Mutational analysis of a nanobody designed against the LAS17 WH1 domain

The target is the WH1 domain of the proline-rich protein LAS17 from Saccharomyces cerevisiae. The site spans several strands and adjoining loops, with a mixture of hydrophobic, polar and acidic side chains.

Target sequence: LPKASNKIIDVTVARLYIAYPDKNEWQYTGLSGALALVDDLVGNTFFLKLVDINGHRGVIWDQELYVNFEYYQDRTFFHTFEMEECFAGLLFVDINEASHFLKRVQKRERYA

Starting nanobody sequence: QVQLQESGGGLVQPGGSLRLSCAASGFTLDFGYMYWVRQAPEKGLEWVSTILVKYGGEYYKDSVKGRFTVSRDNAKNTLYLQMNSLKPEDAAQYYCAAGYYKGRYSAVYRGQGTQVTVSS

This is the structural model for those sequences.
Amino acid sequence: LPKASNKIIDVTVARLYIAYPDKNEWQYTGLSGALALVDDLVGNTFFLKLVDINGHRGVIWDQELYVNFEYYQDRTFFHTFEMEECFAGLLFVDINEASHFLKRVQKRERYA
Amino acid sequence: QVQLQESGGGLVQPGGSLRLSCAASGFTLDFGYMYWVRQAPEKGLEWVSTILVKYGGEYYKDSVKGRFTVSRDNAKNTLYLQMNSLKPEDAAQYYCAAGYYKGRYSAVYRGQGTQVTVSS
Repeated sequence: LPKASNKIIDVTVARLYIAYPDKNEWQYTGLSGALALVDDLVGNTFFLKLVDINGHRGVIWDQELYVNFEYYQDRTFFHTFEMEECFAGLLFVDINEASHFLKRVQKRERYA
Repeated sequence: QVQLQESGGGLVQPGGSLRLSCAASGFTLDFGYMYWVRQAPEKGLEWVSTILVKYGGEYYKDSVKGRFTVSRDNAKNTLYLQMNSLKPEDAAQYYCAAGYYKGRYSAVYRGQGTQVTVSS
């Protein structure tokens, strides 16, 4: 994560799942780690970033939360959103952290 | 148009080996991850292995660790799964999937699969 140009709003732990081509059939991608909500101050936008905490600690996946990006709570431990031709899901380890993360994502513009 | 094509499946005896290939076309190679999932008859999708394209990290399901090796050939834009010491439990339709980014857009595609059968 570029240090000077990013503001970390929240961090938790999650696993990335994908539903494709059947939107009712989830598959684990093998991607898990620290999930951060990031304010990209240079790009004037927000990202979800998944960071590997066991390897070289680099970003292994990210998603821009562009204007009108919709983020849903499917279950207390599982949040979903649409991608181009599939659905993505984040499986949380801690349901209290999941609830907190959801609120921060939904109100992210208050932290800009 | 992004397209993934699996190949290399077939019939092998228990203890045998196969190498699956997943050829990718129609996308830019500036990021991403690729993974294998499999599905046995009347069962759900089971994650097998993942490789990070840029940094090369590899992850495996515990039951295949030490027997399967995932790898990628940048020049050929191809993902491989080397499967050794195959067991009847490994028989399934194997799919490769790729996640990639183009600007702010992200997408995941999965191929049609290749069948692995393990029997004497």

Every structure and effect described here rests on computational prediction, not measurement. Numbering is sequential along each chain and follows no antibody scheme. Each step mutates the parent, meaning the best design so far. Target residues are identified as such, and all others belong to the nanobody.

Step 1. Y33F in CDR1 is combined with E58T in CDR2 and with K102R and V108H in CDR3. Y33 rests against target T29, L31 and W61, and V108 against target I18 and C86, while E58 and K102 have no stable partners. The prediction is essentially unchanged, and the parent stays. H108 trades target C86 for target Y20, but F33 loses target W61 and two hydrogen bonds disappear elsewhere, so gains and losses may cancel.

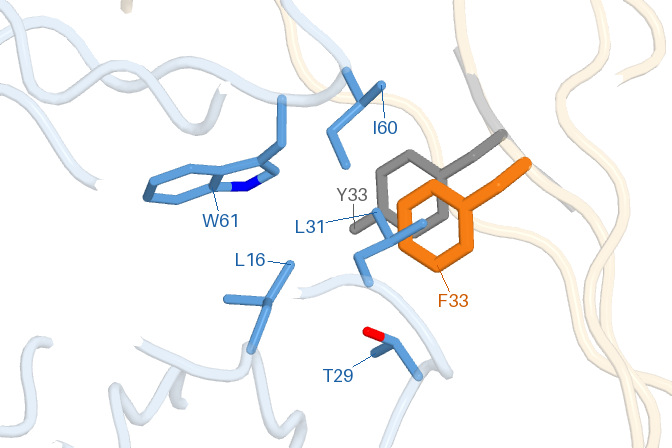
Y33F near target T29, L31 and W61, with the old side chain in gray, the new one in orange and target residues in blue. Dashes in these pictures mark polar contacts in a single prediction; a bond that most other predictions lack is treated as absent in the text.

Step 2. T50W and Y59R alter CDR2, and Y109M alters CDR3. T50 hydrogen-bonds to the backbone of target T29, Y59 bonds to target D52, and Y109 lies against target Y20 and E85. The variant comes out far behind in the prediction and is dropped. It cannot be placed reliably on the target. Tryptophan may be too bulky for the threonine's place, although either other mutation could be responsible.

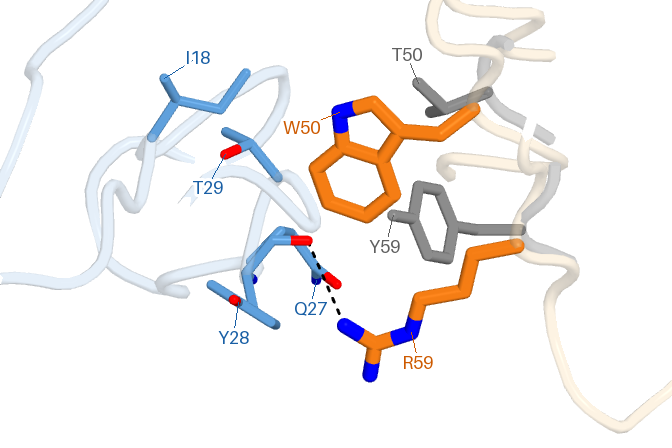
T50W and Y59R near target Q27, Y28 and T29, with the parent superimposed.

Step 3. S106N and V108H both fall in CDR3. S106 hydrogen-bonds to target Q63 and touches target M83, and V108 contacts target I18 and C86. The modelled interface improves, and this variant becomes the parent. N106 keeps the serine's partners and adds hydrogen bonds to target W61 and the backbone of target D62, while H108 sits against target I18 and Y20. The longer reach of the amide, which can both donate and accept hydrogen bonds, is a plausible explanation, but neither mutation is tested alone.

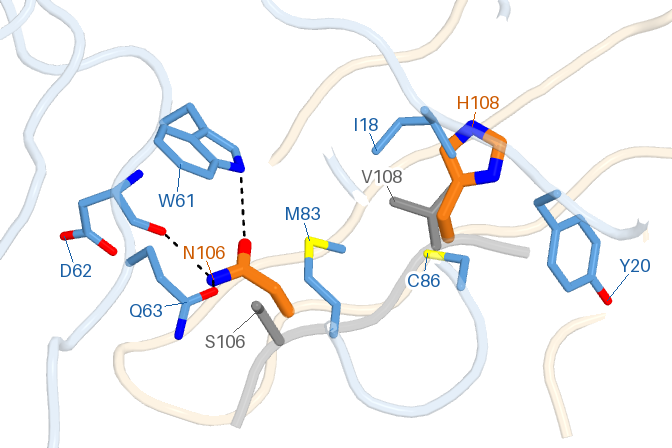
S106N and V108H among target I18, Y20, W61, D62, Q63 and M83.

Step 4. Y33F accompanies G99V, Y101K and H108V in CDR3. Y33 touches target T29 and L31, H108 touches target I18 and Y20, and G99 makes no lasting contact. Y101 covers target I60, W61 and D62 and hydrogen-bonds to the backbone of target V59 and I60. The result is about level with the parent, which is retained. K101 forms a salt bridge and a backbone hydrogen bond with target D62, and F33 additionally reaches target L16 and W61. These contacts may simply compensate for those of the lost Y101.

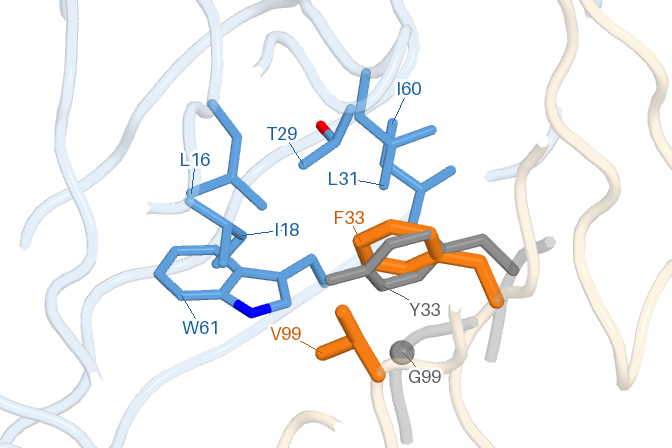
Y33F and G99V beside target L16, I18, T29, L31 and W61.

Step 5. Y105R is paired with H108V in CDR3. Y105 has no consistent partner, whereas H108 lies against target I18 and Y20. The modelled interface deteriorates sharply, and the pair is not kept. R105 reaches target E84 without forming a salt bridge, and V108 touches only target I18. Y33 and Y101 also lose contacts, suggesting a disturbance that extends beyond the mutated positions.

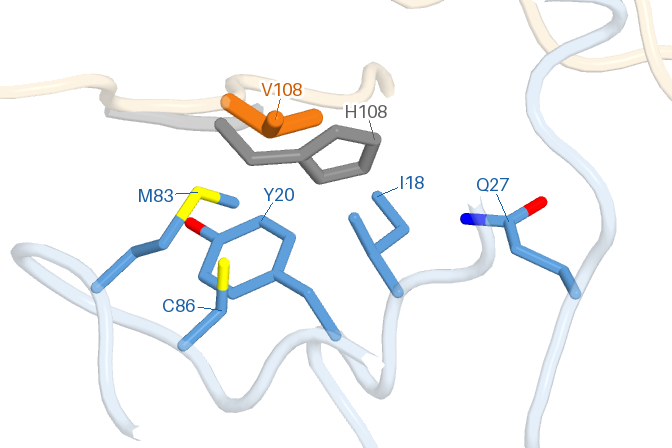
H108V near target I18, Y20 and C86.

Step 6. Y33F, Y101K, Y105R and H108V are applied together. In the parent, Y33 meets target T29 and L31, Y101 runs along target V59 to D62, H108 meets target I18 and Y20, and Y105 is unengaged. This combination comes out slightly ahead in the prediction and is carried forward. K101 forms a salt bridge with target D62, while R105 forms one with target E84 and hydrogen-bonds to target Y66. F33 and V108 preserve their predecessors' contacts. Only Y33F and Y101K separate this variant from that of step 5, so one or both make the difference, perhaps by letting CDR3 settle against both acidic residues.

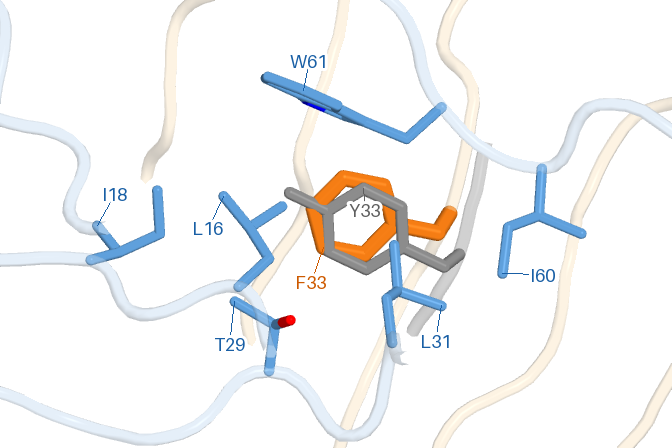
Y33F with target L16, T29, L31 and W61.

Step 7. G57T and E58T in CDR2 join Y100A and V108H in CDR3. G57 and E58 only graze target R57, Y100 has no stable contact, and V108 rests on target I18 and Y20. The variant falls far behind in the prediction, leaving the parent in place. The nanobody docks differently, with T57 against target L31 and I60, and H108 at target Y20 and E85. Replacing a flexible glycine or a large aromatic residue could reshape the loops, but the contacts single out no cause.

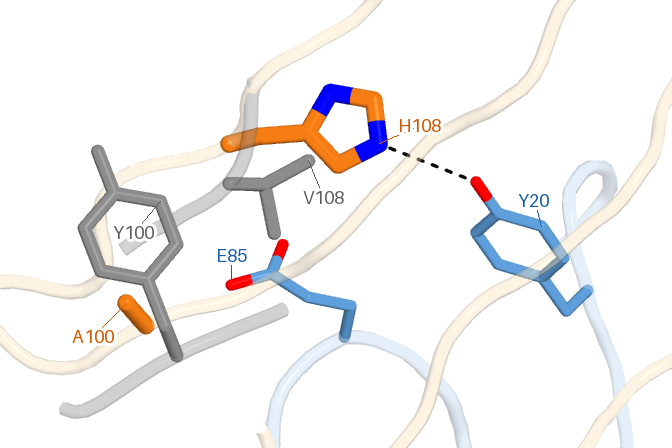
V108H and Y100A near target Y20 and E85, with the parent superimposed.

Step 8. The mutations are T50Q, Y59K, K101H and V108L. T50 bonds to the backbone of target T29, Y59 bonds to target D52, K101 pairs with target D62, and V108 touches target I18 and Y20. A large deterioration of the modelled interface follows, and none is retained. The nanobody shifts, bringing K59 to target Y28 and T29 and H101 to target Y20, and leaving L108 unengaged. Losing several polar anchors at once probably undermines the original orientation.

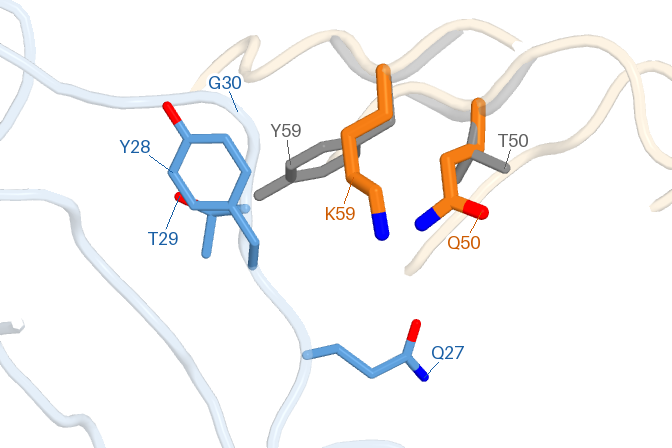
Y59K and T50Q near target Q27, Y28, T29 and G30, with the parent superimposed.

Step 9. F31I, G57T and K102R place one mutation in each CDR. F31 makes no persistent contact, G57 brushes target R57, and K102 forms a salt bridge with target E84. The modelled interface improves slightly, making this the new parent. Neither I31 nor T57 engages the target steadily, and R102 touches target E84 without the salt bridge. Y109 gains contact with target Y20, while R104 and R105 lose interactions with target Y66. These contacts do not explain the gain.

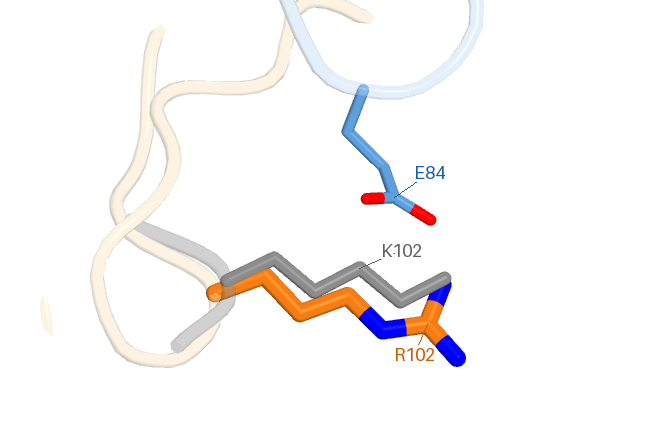
K102R beside target E84.

Step 10. The reversions F33Y and R105Y are combined with V53I and T57I in CDR2. F33 lies on target T29 and L31, R105 pairs with target E84, and V53 and T57 lack regular partners. In the prediction the variant ends up far behind, and it is discarded. No dependable bound arrangement emerges. Removing the positive charge next to target E84 may contribute, although earlier parents accommodate both tyrosines.

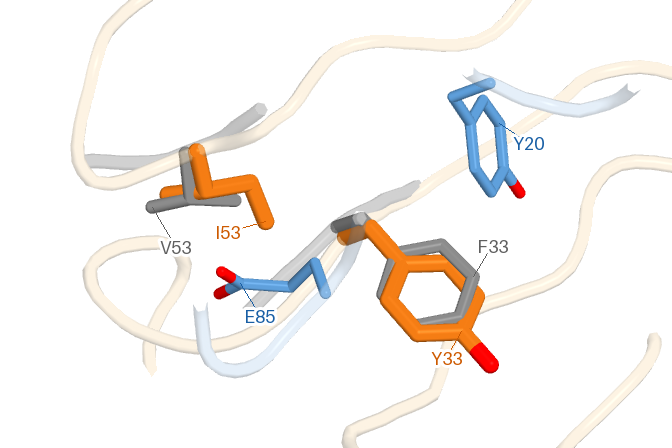
F33Y and V53I, with target Y20 and E85 drawn and the parent superimposed.

Step 11. Y35Q in CDR1 is tested with Y55Q and T57N in CDR2 and A107K in CDR3. Y35 hydrogen-bonds to target Q27 and lies across target Q27 and T29. Y55 skims target V59, A107 touches target E84, and T57 is unengaged. The modelled interface deteriorates, so the parent stands. Q55 and N57 gain hydrogen bonds, and K107 forms salt bridges with target E84 and E85. However, Q35 makes only glancing contacts, F33 loses target T29, and framework Q39 loses its bond to target E25. The missing aromatic ring may outweigh the added polar interactions.

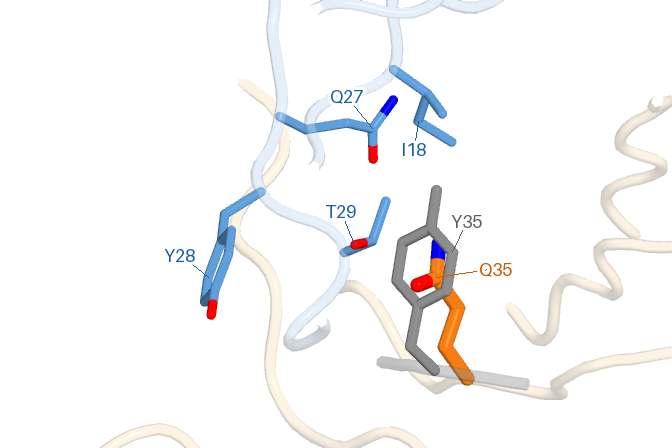
Y35Q near target I18, Q27, Y28 and T29.

Step 12. V53I and G99V enlarge two residues that have no sustained contact with the target. The prediction hardly moves, and neither mutation is adopted. I53 remains unengaged, while V99 reaches target I18. There appears to be room for valine at position 99, with little benefit from filling it.

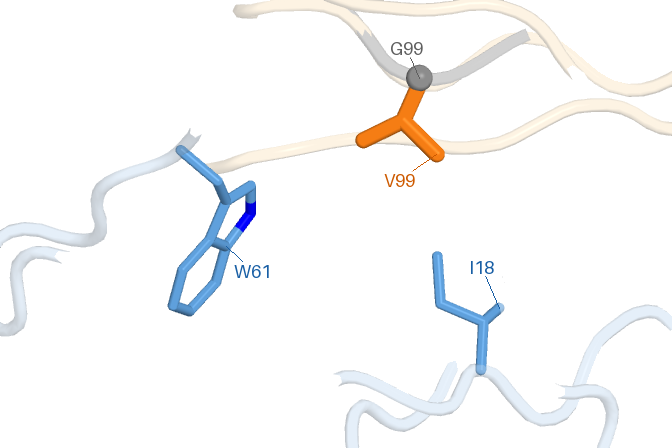
G99V beside target I18 and W61.

Step 13. F33S, N106S and V108I change three interface residues. F33 contacts target T29 and L31, and V108 contacts target I18. N106 touches target M83 and hydrogen-bonds to target Q63 and the backbone of target D62 and E84. The design comes out far behind in the prediction and is set aside. Its position on the target is uncertain, so new contacts cannot be assigned. Because the starting design accommodates S106, loss of the ring at position 33 is a reasonable suspect, though it is not isolated.

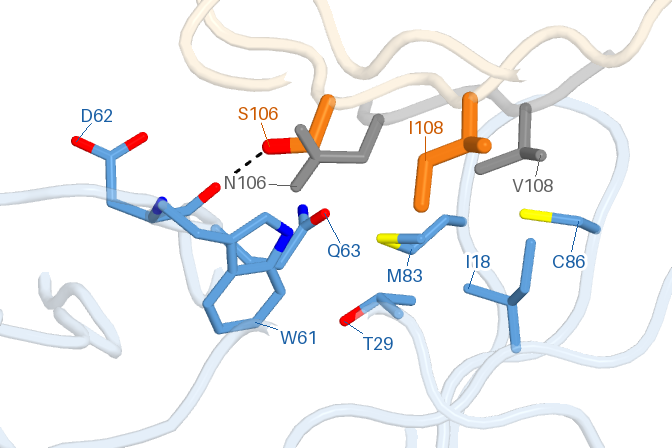
N106S and V108I among target I18, W61, D62, Q63 and M83.

Step 14. E58T, Y100A and V108F are introduced together. Of the original residues only V108 has a steady partner, target I18. The variant roughly ties with the parent, which is kept. F108 spreads over target I18, Y20 and C86, but Y35 loses packing against target Q27, and framework Q39 and L45 lose contacts with target E25. The larger ring may gain locally at the expense of the neighbouring edge of the interface.

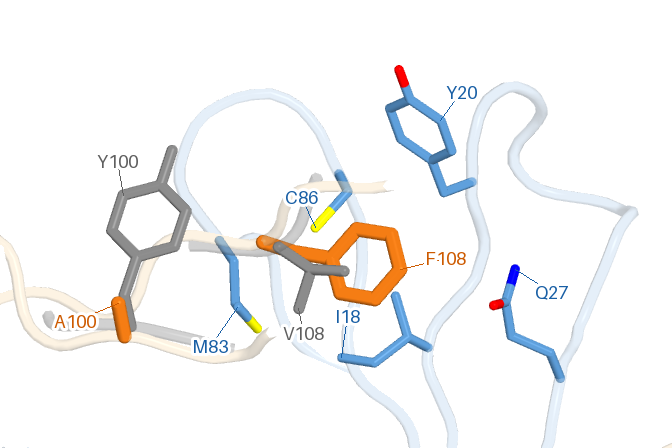
V108F and Y100A near target I18, Y20 and C86.

The best design overall is that of step 9, which carries F31I, Y33F, G57T, Y101K, K102R, Y105R and S106N. It comes out far ahead of the starting design in the prediction, and its interface is modelled with confidence.

Final nanobody sequence: QVQLQESGGGLVQPGGSLRLSCAASGFTLDIGFMYWVRQAPEKGLEWVSTILVKYGTEYYKDSVKGRFTVSRDNAKNTLYLQMNSLKPEDAAQYYCAAGYKRGRRNAVYRGQGTQVTVSS

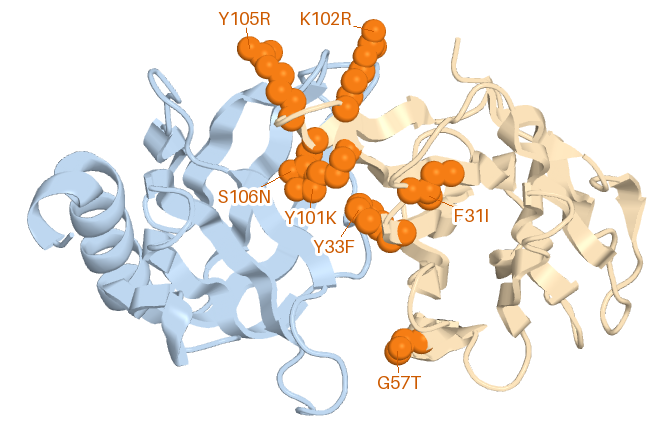
The whole final complex, with the target in pale blue, the nanobody in pale orange and side chains that differ from the start as orange spheres.

Against this target, the predictions favor a CDR3 that meets the acidic surface with positive charge: K101 at target D62, R104 at target E64, and R102 and R105 at target E84. They also favor asparagine at position 106, hydrogen-bonded to target Q63 and the nearby backbone. These preferences emerge from combined mutations, and added charge does not always help.

The remainder of the favored interface uses an aromatic residue at position 33 over target T29 and L31, and tyrosine at position 35 against target Q27. T50 and Y59 supply hydrogen bonds to target T29 and D52, respectively. Framework Q39, L45 and W47 line the target loop from E25 to G30, while Y109 and R110 meet target Y20. Valine suffices at position 108 against target I18, although histidine and phenylalanine fit in some backgrounds. The predictions argue against combinations that replace T50 and Y59 together or exchange the ring at position 33 or 35 for a smaller polar side chain. They give no reward for new contacts that come at the cost of Y35 and its framework neighbours.